The starting design is an 83-residue minibinder that lays its first and third helices against a largely helical surface of an N-acetyltransferase from Xanthomonadaceae. All structures and binding outcomes here are computed rather than measured.

Target sequence: MSNAQLNQIPSIELQLFKWISLVEADEIPDCVELKRAGSRIWIKHARQVLAGLGDDVPVLTLSSIQLNPRLKGRGWLTEFIELCDTLIPWPALFVERVQNPRLPTFLRRKGFIELQHANFYRPSKAWRARHGWSPDQALAAQQQADRAHVRPLWENPDAIAHFIARKKEKPR

Starting binder sequence: DDDDEEDESSEEIDKLWEAFLKVFLRVIKALSKGREVSDESEEEFDEIMEELIEHPDLDDEERKELRELAKEFKKFFKRFKKQ

Folding the sequences together gives this model.
Amino acid sequence: MSNAQLNQIPSIELQLFKWISLVEADEIPDCVELKRAGSRIWIKHARQVLAGLGDDVPVLTLSSIQLNPRLKGRGWLTEFIELCDTLIPWPALFVERVQNPRLPTFLRRKGFIELQHANFYRPSKAWRARHGWSPDQALAAQQQADRAHVRPLWENPDAIAHFIARKKEKPR
Amino acid sequence: DDDDEEDESSEEIDKLWEAFLKVFLRVIKALSKGREVSDESEEEFDEIMEELIEHPDLDDEERKELRELAKEFKKFFKRFKKQ
Repeated sequence: MSNAQLNQIPSIELQLFKWISLVEADEIPDCVELKRAGSRIWIKHARQVLAGLGDDVPVLTLSSIQLNPRLKGRGWLTEFIELCDTLIPWPALFVERVQNPRLPTFLRRKGFIELQHANFYRPSKAWRARHGWSPDQALAAQQQADRAHVRPLWENPDAIAHFIARKKEKPR
Repeated sequence: DDDDEEDESSEEIDKLWEAFLKVFLRVIKALSKGREVSDESEEEFDEIMEELIEHPDLDDEERKELRELAKEFKKFFKRFKKQ
């Protein structure tokens, strides 16, 4: 099935369901755009290094979210995240390179672990059911992520270039 | 222009998809909270899906795709049932 054929399904939520059912069988591209009625969501099935979960973890990645203005402020993103969390058979939901300054607080409130480069992840419902996910495990994962984010600079005083590079390389 | 308009049939199919999506999201919300799906919701889901599959304005390929989608939903619901 092509991305264009997937987009014939008249809802983003049902497109997501169909894509998940096909991507593990290699019957649809690993990276697609879900789109309907002025909303576009770029998703991919990829492997990531997730502090606290592992080094080669298959995830659903949300790369870009562009909502129809009529949907903004109505809790649509909350519902979509819960949909993703429930639907995926993979260990985690991953949100990459967040640029909207309001999203980090929202994602942390929803239990996401903050990684480097404004990436976020949360273990899926399937993973939590199989392995458990306690507040202590979430705290440990966040602490591990924080050490990786800060450690290269503090461990190597000659890495002052890290401070300088922060100025323009990645908007927040 | 008259060759491509099936607007009334297309509107009917669109309304069926909308109703289906509402039931689907209700079911997913219940499952996300660890709740069971009610027999009424499963019946409503099945009825709407059957009405979509059997809609006369679908071609054979579209109908086949919907039958596969229905099978995927049944497999998905079994992941959450303790039967």

Binder F20, F24, I28, L69, F73 and F76 cover a hydrophobic patch formed by target L14, F17, L83 and L87, with binder W17 alongside against target P10 and L14. At the rim, binder K29 pairs with target E79, and binder R79 hydrogen-bonds to the backbone of target L87. Mutations always refer to the binder, and each round modifies the working design, the best one so far.

In round 1, with W17M+S32D+R79Y in place, the target is predicted to be engaged far less well than by the starting design. No reliable pose emerges. The mutations remove the indole lying against target P10 and L14, replace the arginine that bonds to the target backbone, and put a carboxylate near target T86 and K125. Any of these could be responsible.

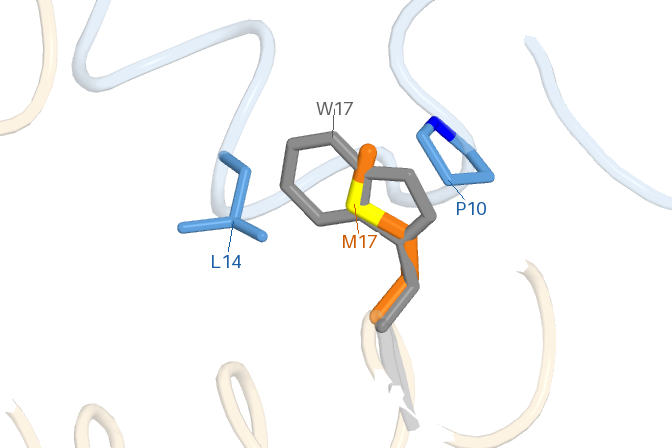
W17M overlaid on the earlier pose beside target P10 and L14, with the old side chain gray, the new one orange and target residues blue. Only one of the repeated predictions is pictured each time, with dashes for its possible hydrogen bonds; a bond that most other predictions lack is treated as absent in the text.

Round 2 scores E72D, and the computed verdict is strongly beneficial. The shorter acid keeps its contacts with target F17 and S21 and gains a salt bridge to target K18. Elsewhere, binder F24 reaches target E13 and binder I28 reaches target L87, while the bridge from binder K29 to target E79 lapses. Removing a methylene may let the helices seat better. This variant becomes the working design.

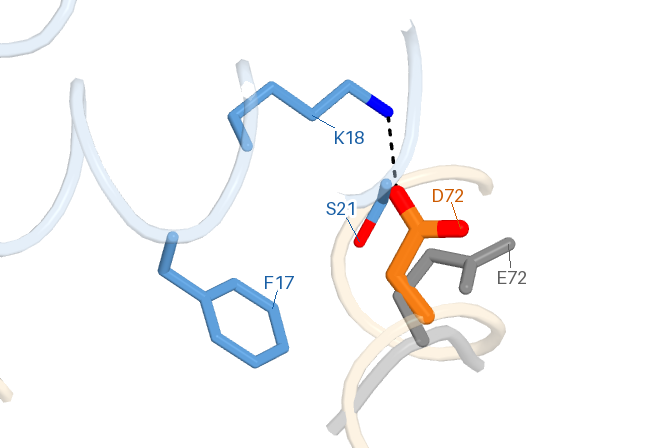
E72D with target F17, K18 and S21.

In round 3, L25R+L31T+G34S+E65S appears to impair predicted binding severely. Binder R25 forms a salt bridge with target E13, T31 adds contact with target T86, and S34 hydrogen-bonds to target K125, although binder R79 loses a backbone bond. These mostly favorable-looking contacts do not explain the decline. One possibility is that exposed polar bonds compensate poorly for giving up two leucines.

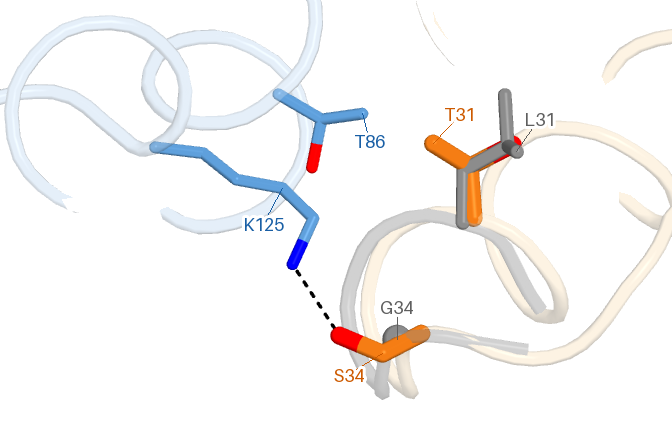
L31T and G34S with target T86 and K125.

For the round 4 variant, F20I+K29Y+F73W+F76Q, binding is expected to be much weaker than the working design's. Binder I20 only grazes target L14, Y29 finds no stable partner, and W73 retains the contact with target F17. Binder Q76 still meets target F17 but no longer reaches L87. Exchanging an aromatic ring for an amide over this hydrophobic patch is a plausible cost, though it is not isolated here.

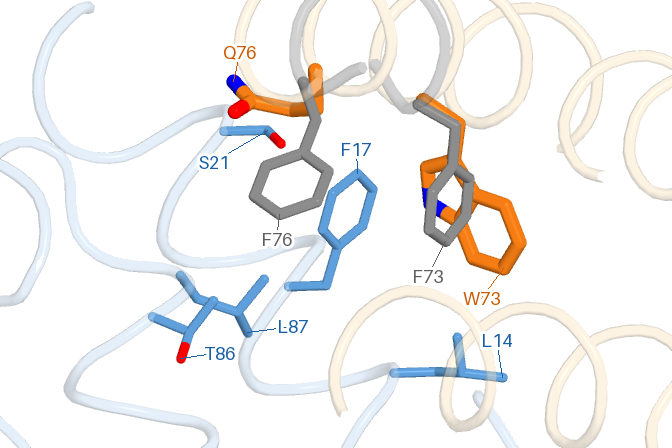
F76Q and F73W with target L14, F17 and L87.

When F20L+S32A+F77I is introduced in round 5, predicted binding improves. Binder S32 had only brushed the target, whereas A32 rests against target T86 and makes a backbone hydrogen bond with target K125. Binder L20 largely withdraws from target L14, and position 77 has no steady target contact before or after. Closer seating of the end of helix 1 may account for the gain, but credit cannot be assigned. All three mutations are carried forward.

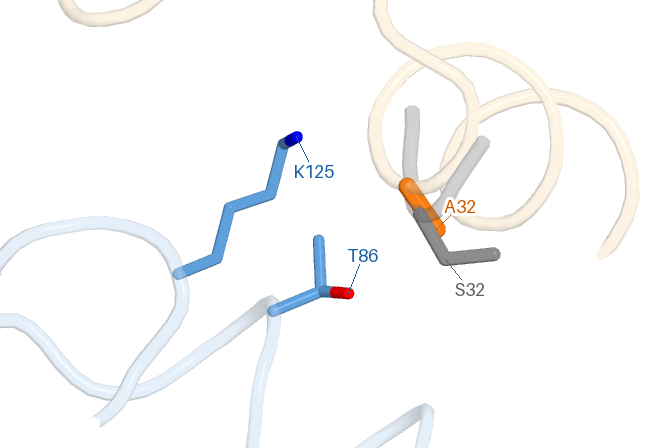
S32A with target T86 and K125.

In round 6, with L20V+L25Y+A32D+R79L in place, the target is predicted to be engaged far more poorly, and no dependable pose is found. The replaced residues include binder L25, which met target E13, A32, which met target T86, and R79, which lay against target P89. As in round 1, an aspartate at 32 accompanies loss of the arginine at 79, so both changes are suspect and neither is tested alone.

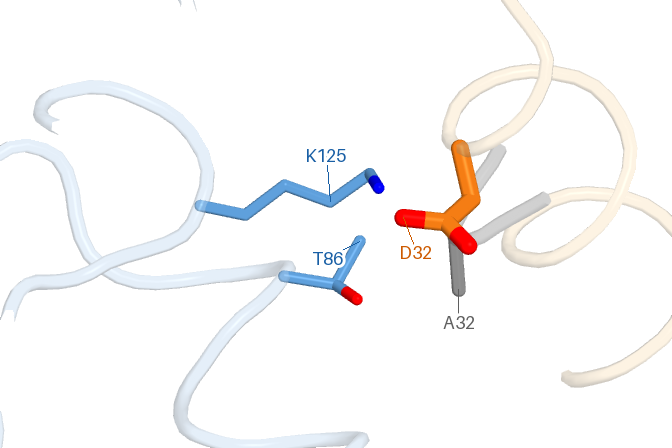
A32D with target T86 and K125.

Round 7 scores F24L, and the computed verdict is strongly detrimental. Binder F24 sits at the center of the interface, touching target E13, L14, F17, L83 and L87. With leucine, the model finds no convincing pose. Since this is the only mutation, hydrophobicity alone seems insufficient here: the broad ring probably spans the two target helices as a smaller branched chain cannot.

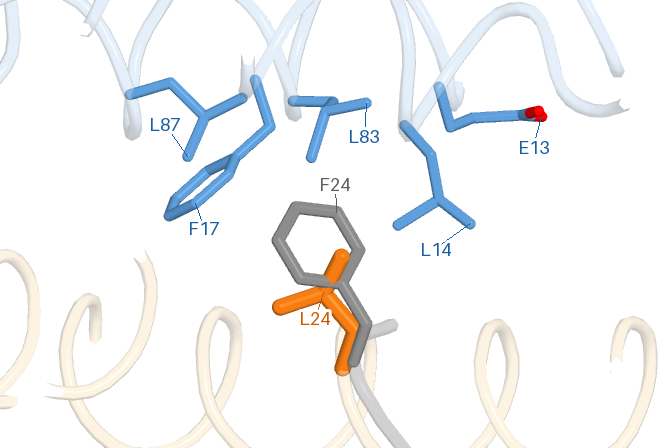
F24L with target E13, L14, F17, L83 and L87.

In round 8, L25M+I28N+E61M+E65D appears to weaken predicted binding sharply, again leaving no reliable pose. Binder I28 had nestled among target L83, T86 and L87, and L25 had touched target E13, while E61 and E65 contributed little contact. Asparagine at 28 is the likeliest cause, because burying an amide against leucines would cost its hydrogen bonds to water.

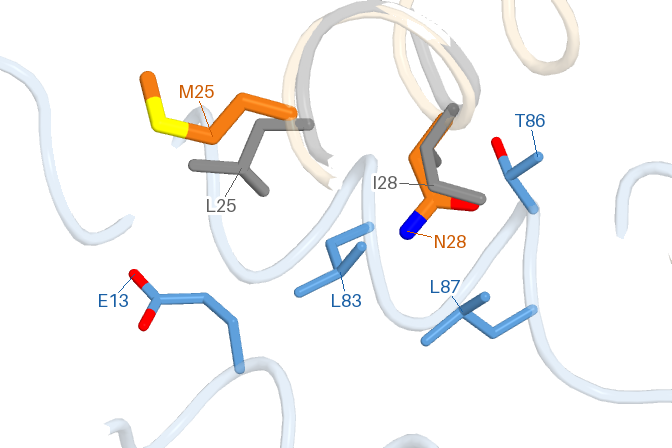
I28N and L25M overlaid on the earlier pose beside target E13, L83, T86 and L87.

For the round 9 variant, I28V+E61S+E65I+F80M, binding is expected to be stronger than the working design's. Binder V28 preserves the contacts of isoleucine, and M80 stays against target K125. On helix 3, binder S61 now hydrogen-bonds to target Q8, I65 lies against target M1 and I9, and the unchanged E68 gains a salt bridge to target K18. Replacing two mostly idle glutamates plausibly extends the interface toward the target's N-terminus, although no mutation is isolated. All four join the working design.

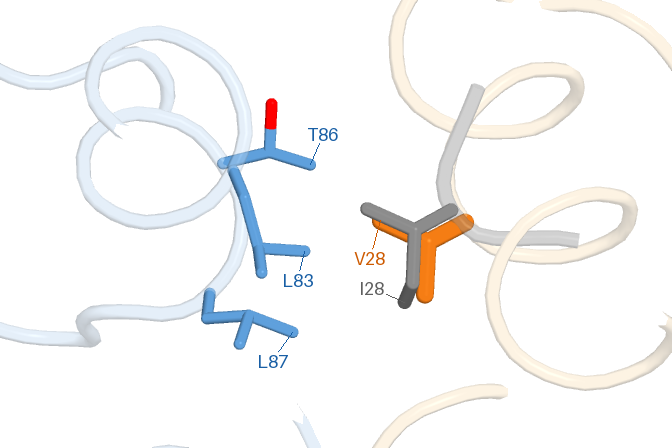
I28V with target L83, T86 and L87.

When F76K is introduced in round 10, predicted binding is weakened. The lysine still touches target F17 and L87 and adds a hydrogen bond to the L87 backbone, but binder R79 loses its bonds to the backbone of target T86 and L87. Lysine may compete with that arginine while covering the patch less well than a ring. A preference for nonpolar bulk would also fit the glutamine result in round 4.

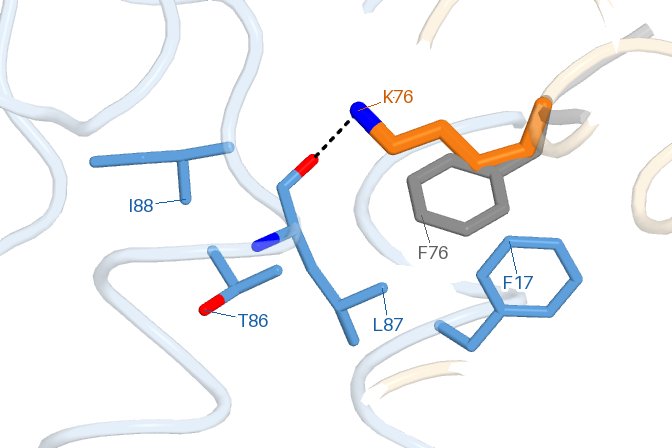
F76K with target F17, T86, L87 and I88.

In round 11, with L69F in place, the target is predicted to be engaged about as well as before. The ring keeps target F17 and trades target K18 for L14, while the bonds from binder D72 to target K18 and binder S61 to target Q8 disappear. New hydrophobic contact may offset the polar losses. The working design keeps L69.

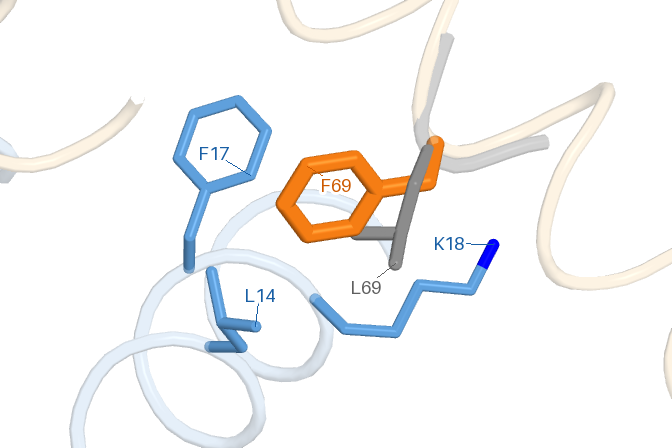
L69F with target L14, F17 and K18.

Round 12 scores D72N, and the computed verdict is inconsequential. Asparagine stays against target F17 and S21, exchanging the salt bridge to target K18 for a hydrogen bond to S21. The charge therefore seems dispensable, at least now that binder E68 also pairs with target K18. D72 is retained.

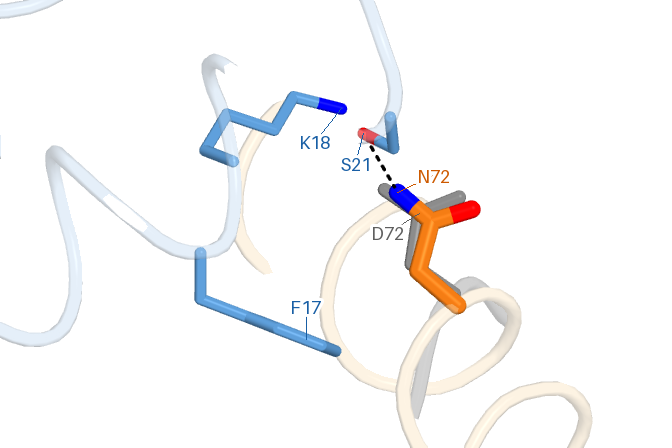
D72N with target F17, K18 and S21.

In round 13, A32H appears to have no appreciable effect on predicted binding. Histidine preserves the backbone bond with target K125 and adds hydrogen bonds to target E82 and T86, while binder R79 loses its bond to the latter's backbone. This edge site evidently has room for a larger residue, but the new bonds may do little more than replace water. A32 stays.

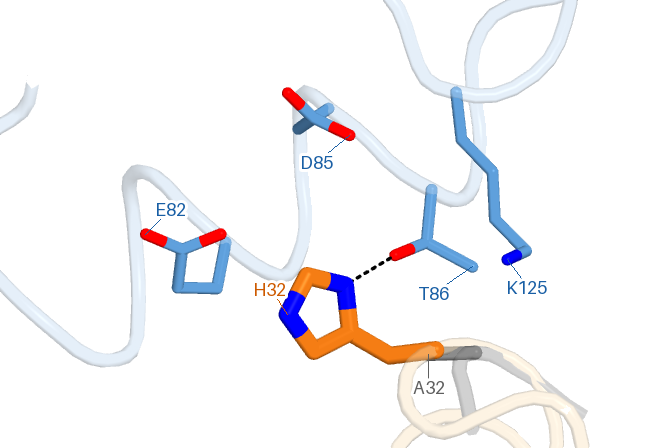
A32H with target E82, T86 and K125.

For the round 14 variant, E62M+L69I+D72H, binding is expected to be on par with the working design's. Binder M62 settles against target Q8 as S61 loses its bond there, and I69 retains target F17 and K18. Binder H72 gives up the salt bridge but bonds to the backbone of target F17, again suggesting that this position needs no negative charge. None is adopted.

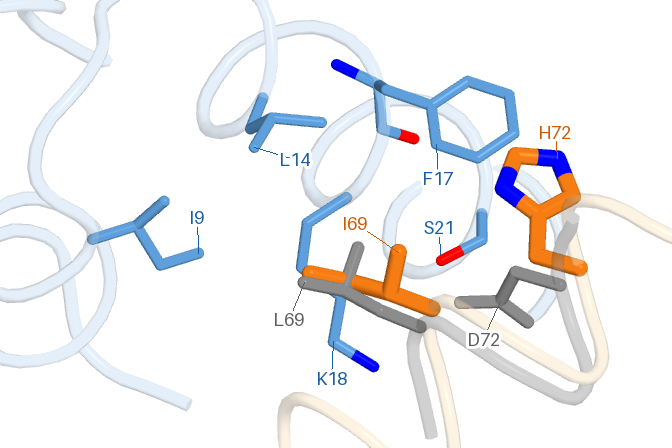
D72H and L69I with target F17, K18 and S21.

When K22R is introduced in round 15, predicted binding is essentially unchanged. Neither side chain makes lasting contact with the target, and the charge is conserved, which probably explains the indifference. K22 remains.

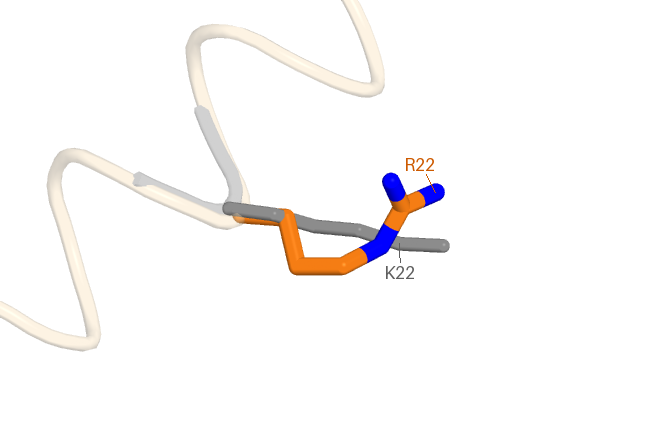
K22R, with no target residue near enough to draw.

In round 16, with E68A in place, the target is predicted to be engaged about equally well. Alanine loses the salt bridge to target K18 and only skims that residue. The pairing seems to add little, perhaps because binder D72 also serves that lysine. E68 is kept.

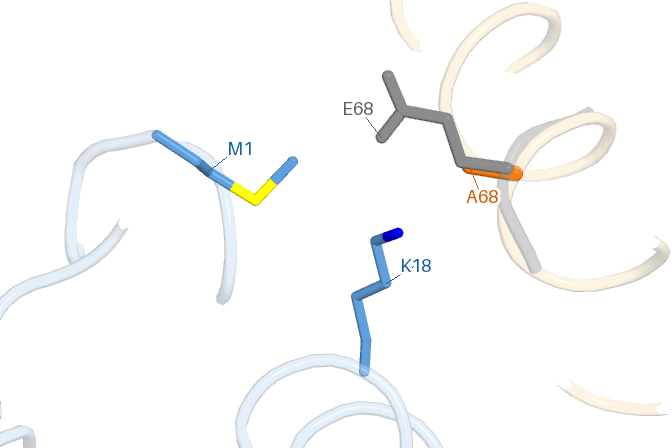
E68A with target M1 and K18.

The best design overall is the round 9 variant, F20L+I28V+S32A+E61S+E65I+E72D+F77I+F80M relative to the start. Its modelled interface is confident, and its predicted binding is far better than the starting design's.

Final binder sequence: DDDDEEDESSEEIDKLWEALLKVFLRVVKALAKGREVSDESEEEFDEIMEELIEHPDLDDSERKILRELAKDFKKFIKRMKKQ

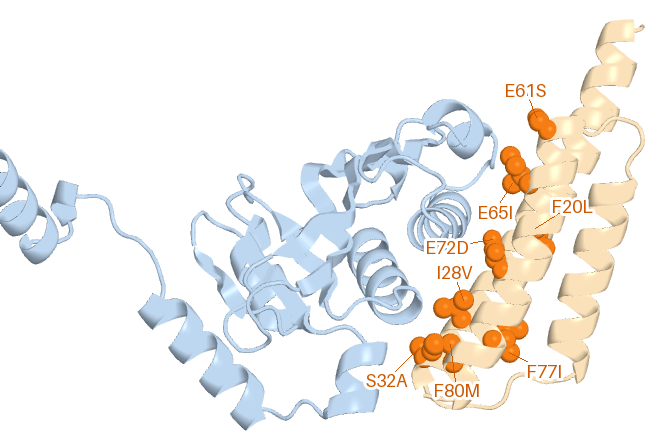
The final complex, with the target pale blue, the binder pale orange and side chains that differ from the start as orange spheres.

For this target, the predictions favor nonpolar coverage of target L14, F17, L83 and L87. The binder supplies it with phenylalanine at 24 and 76, a branched aliphatic residue at 28, and leucine, isoleucine or phenylalanine at 69. At binder 72, aspartate is favored over glutamate, with asparagine and histidine tolerated. Alanine or histidine suits binder 32, and S61 and I65 accompany an improved design that reaches the target's N-terminus. Binder W17 and R79 seem worth keeping, though neither is tested alone.

The predictions disfavor shrinking binder F24 to leucine or putting lysine at 76. With less certainty, they also disfavor an amide at 28 or 76 and aspartate at 32. Extra hydrogen bonds and salt bridges at the rim do not by themselves bring a dependable predicted gain.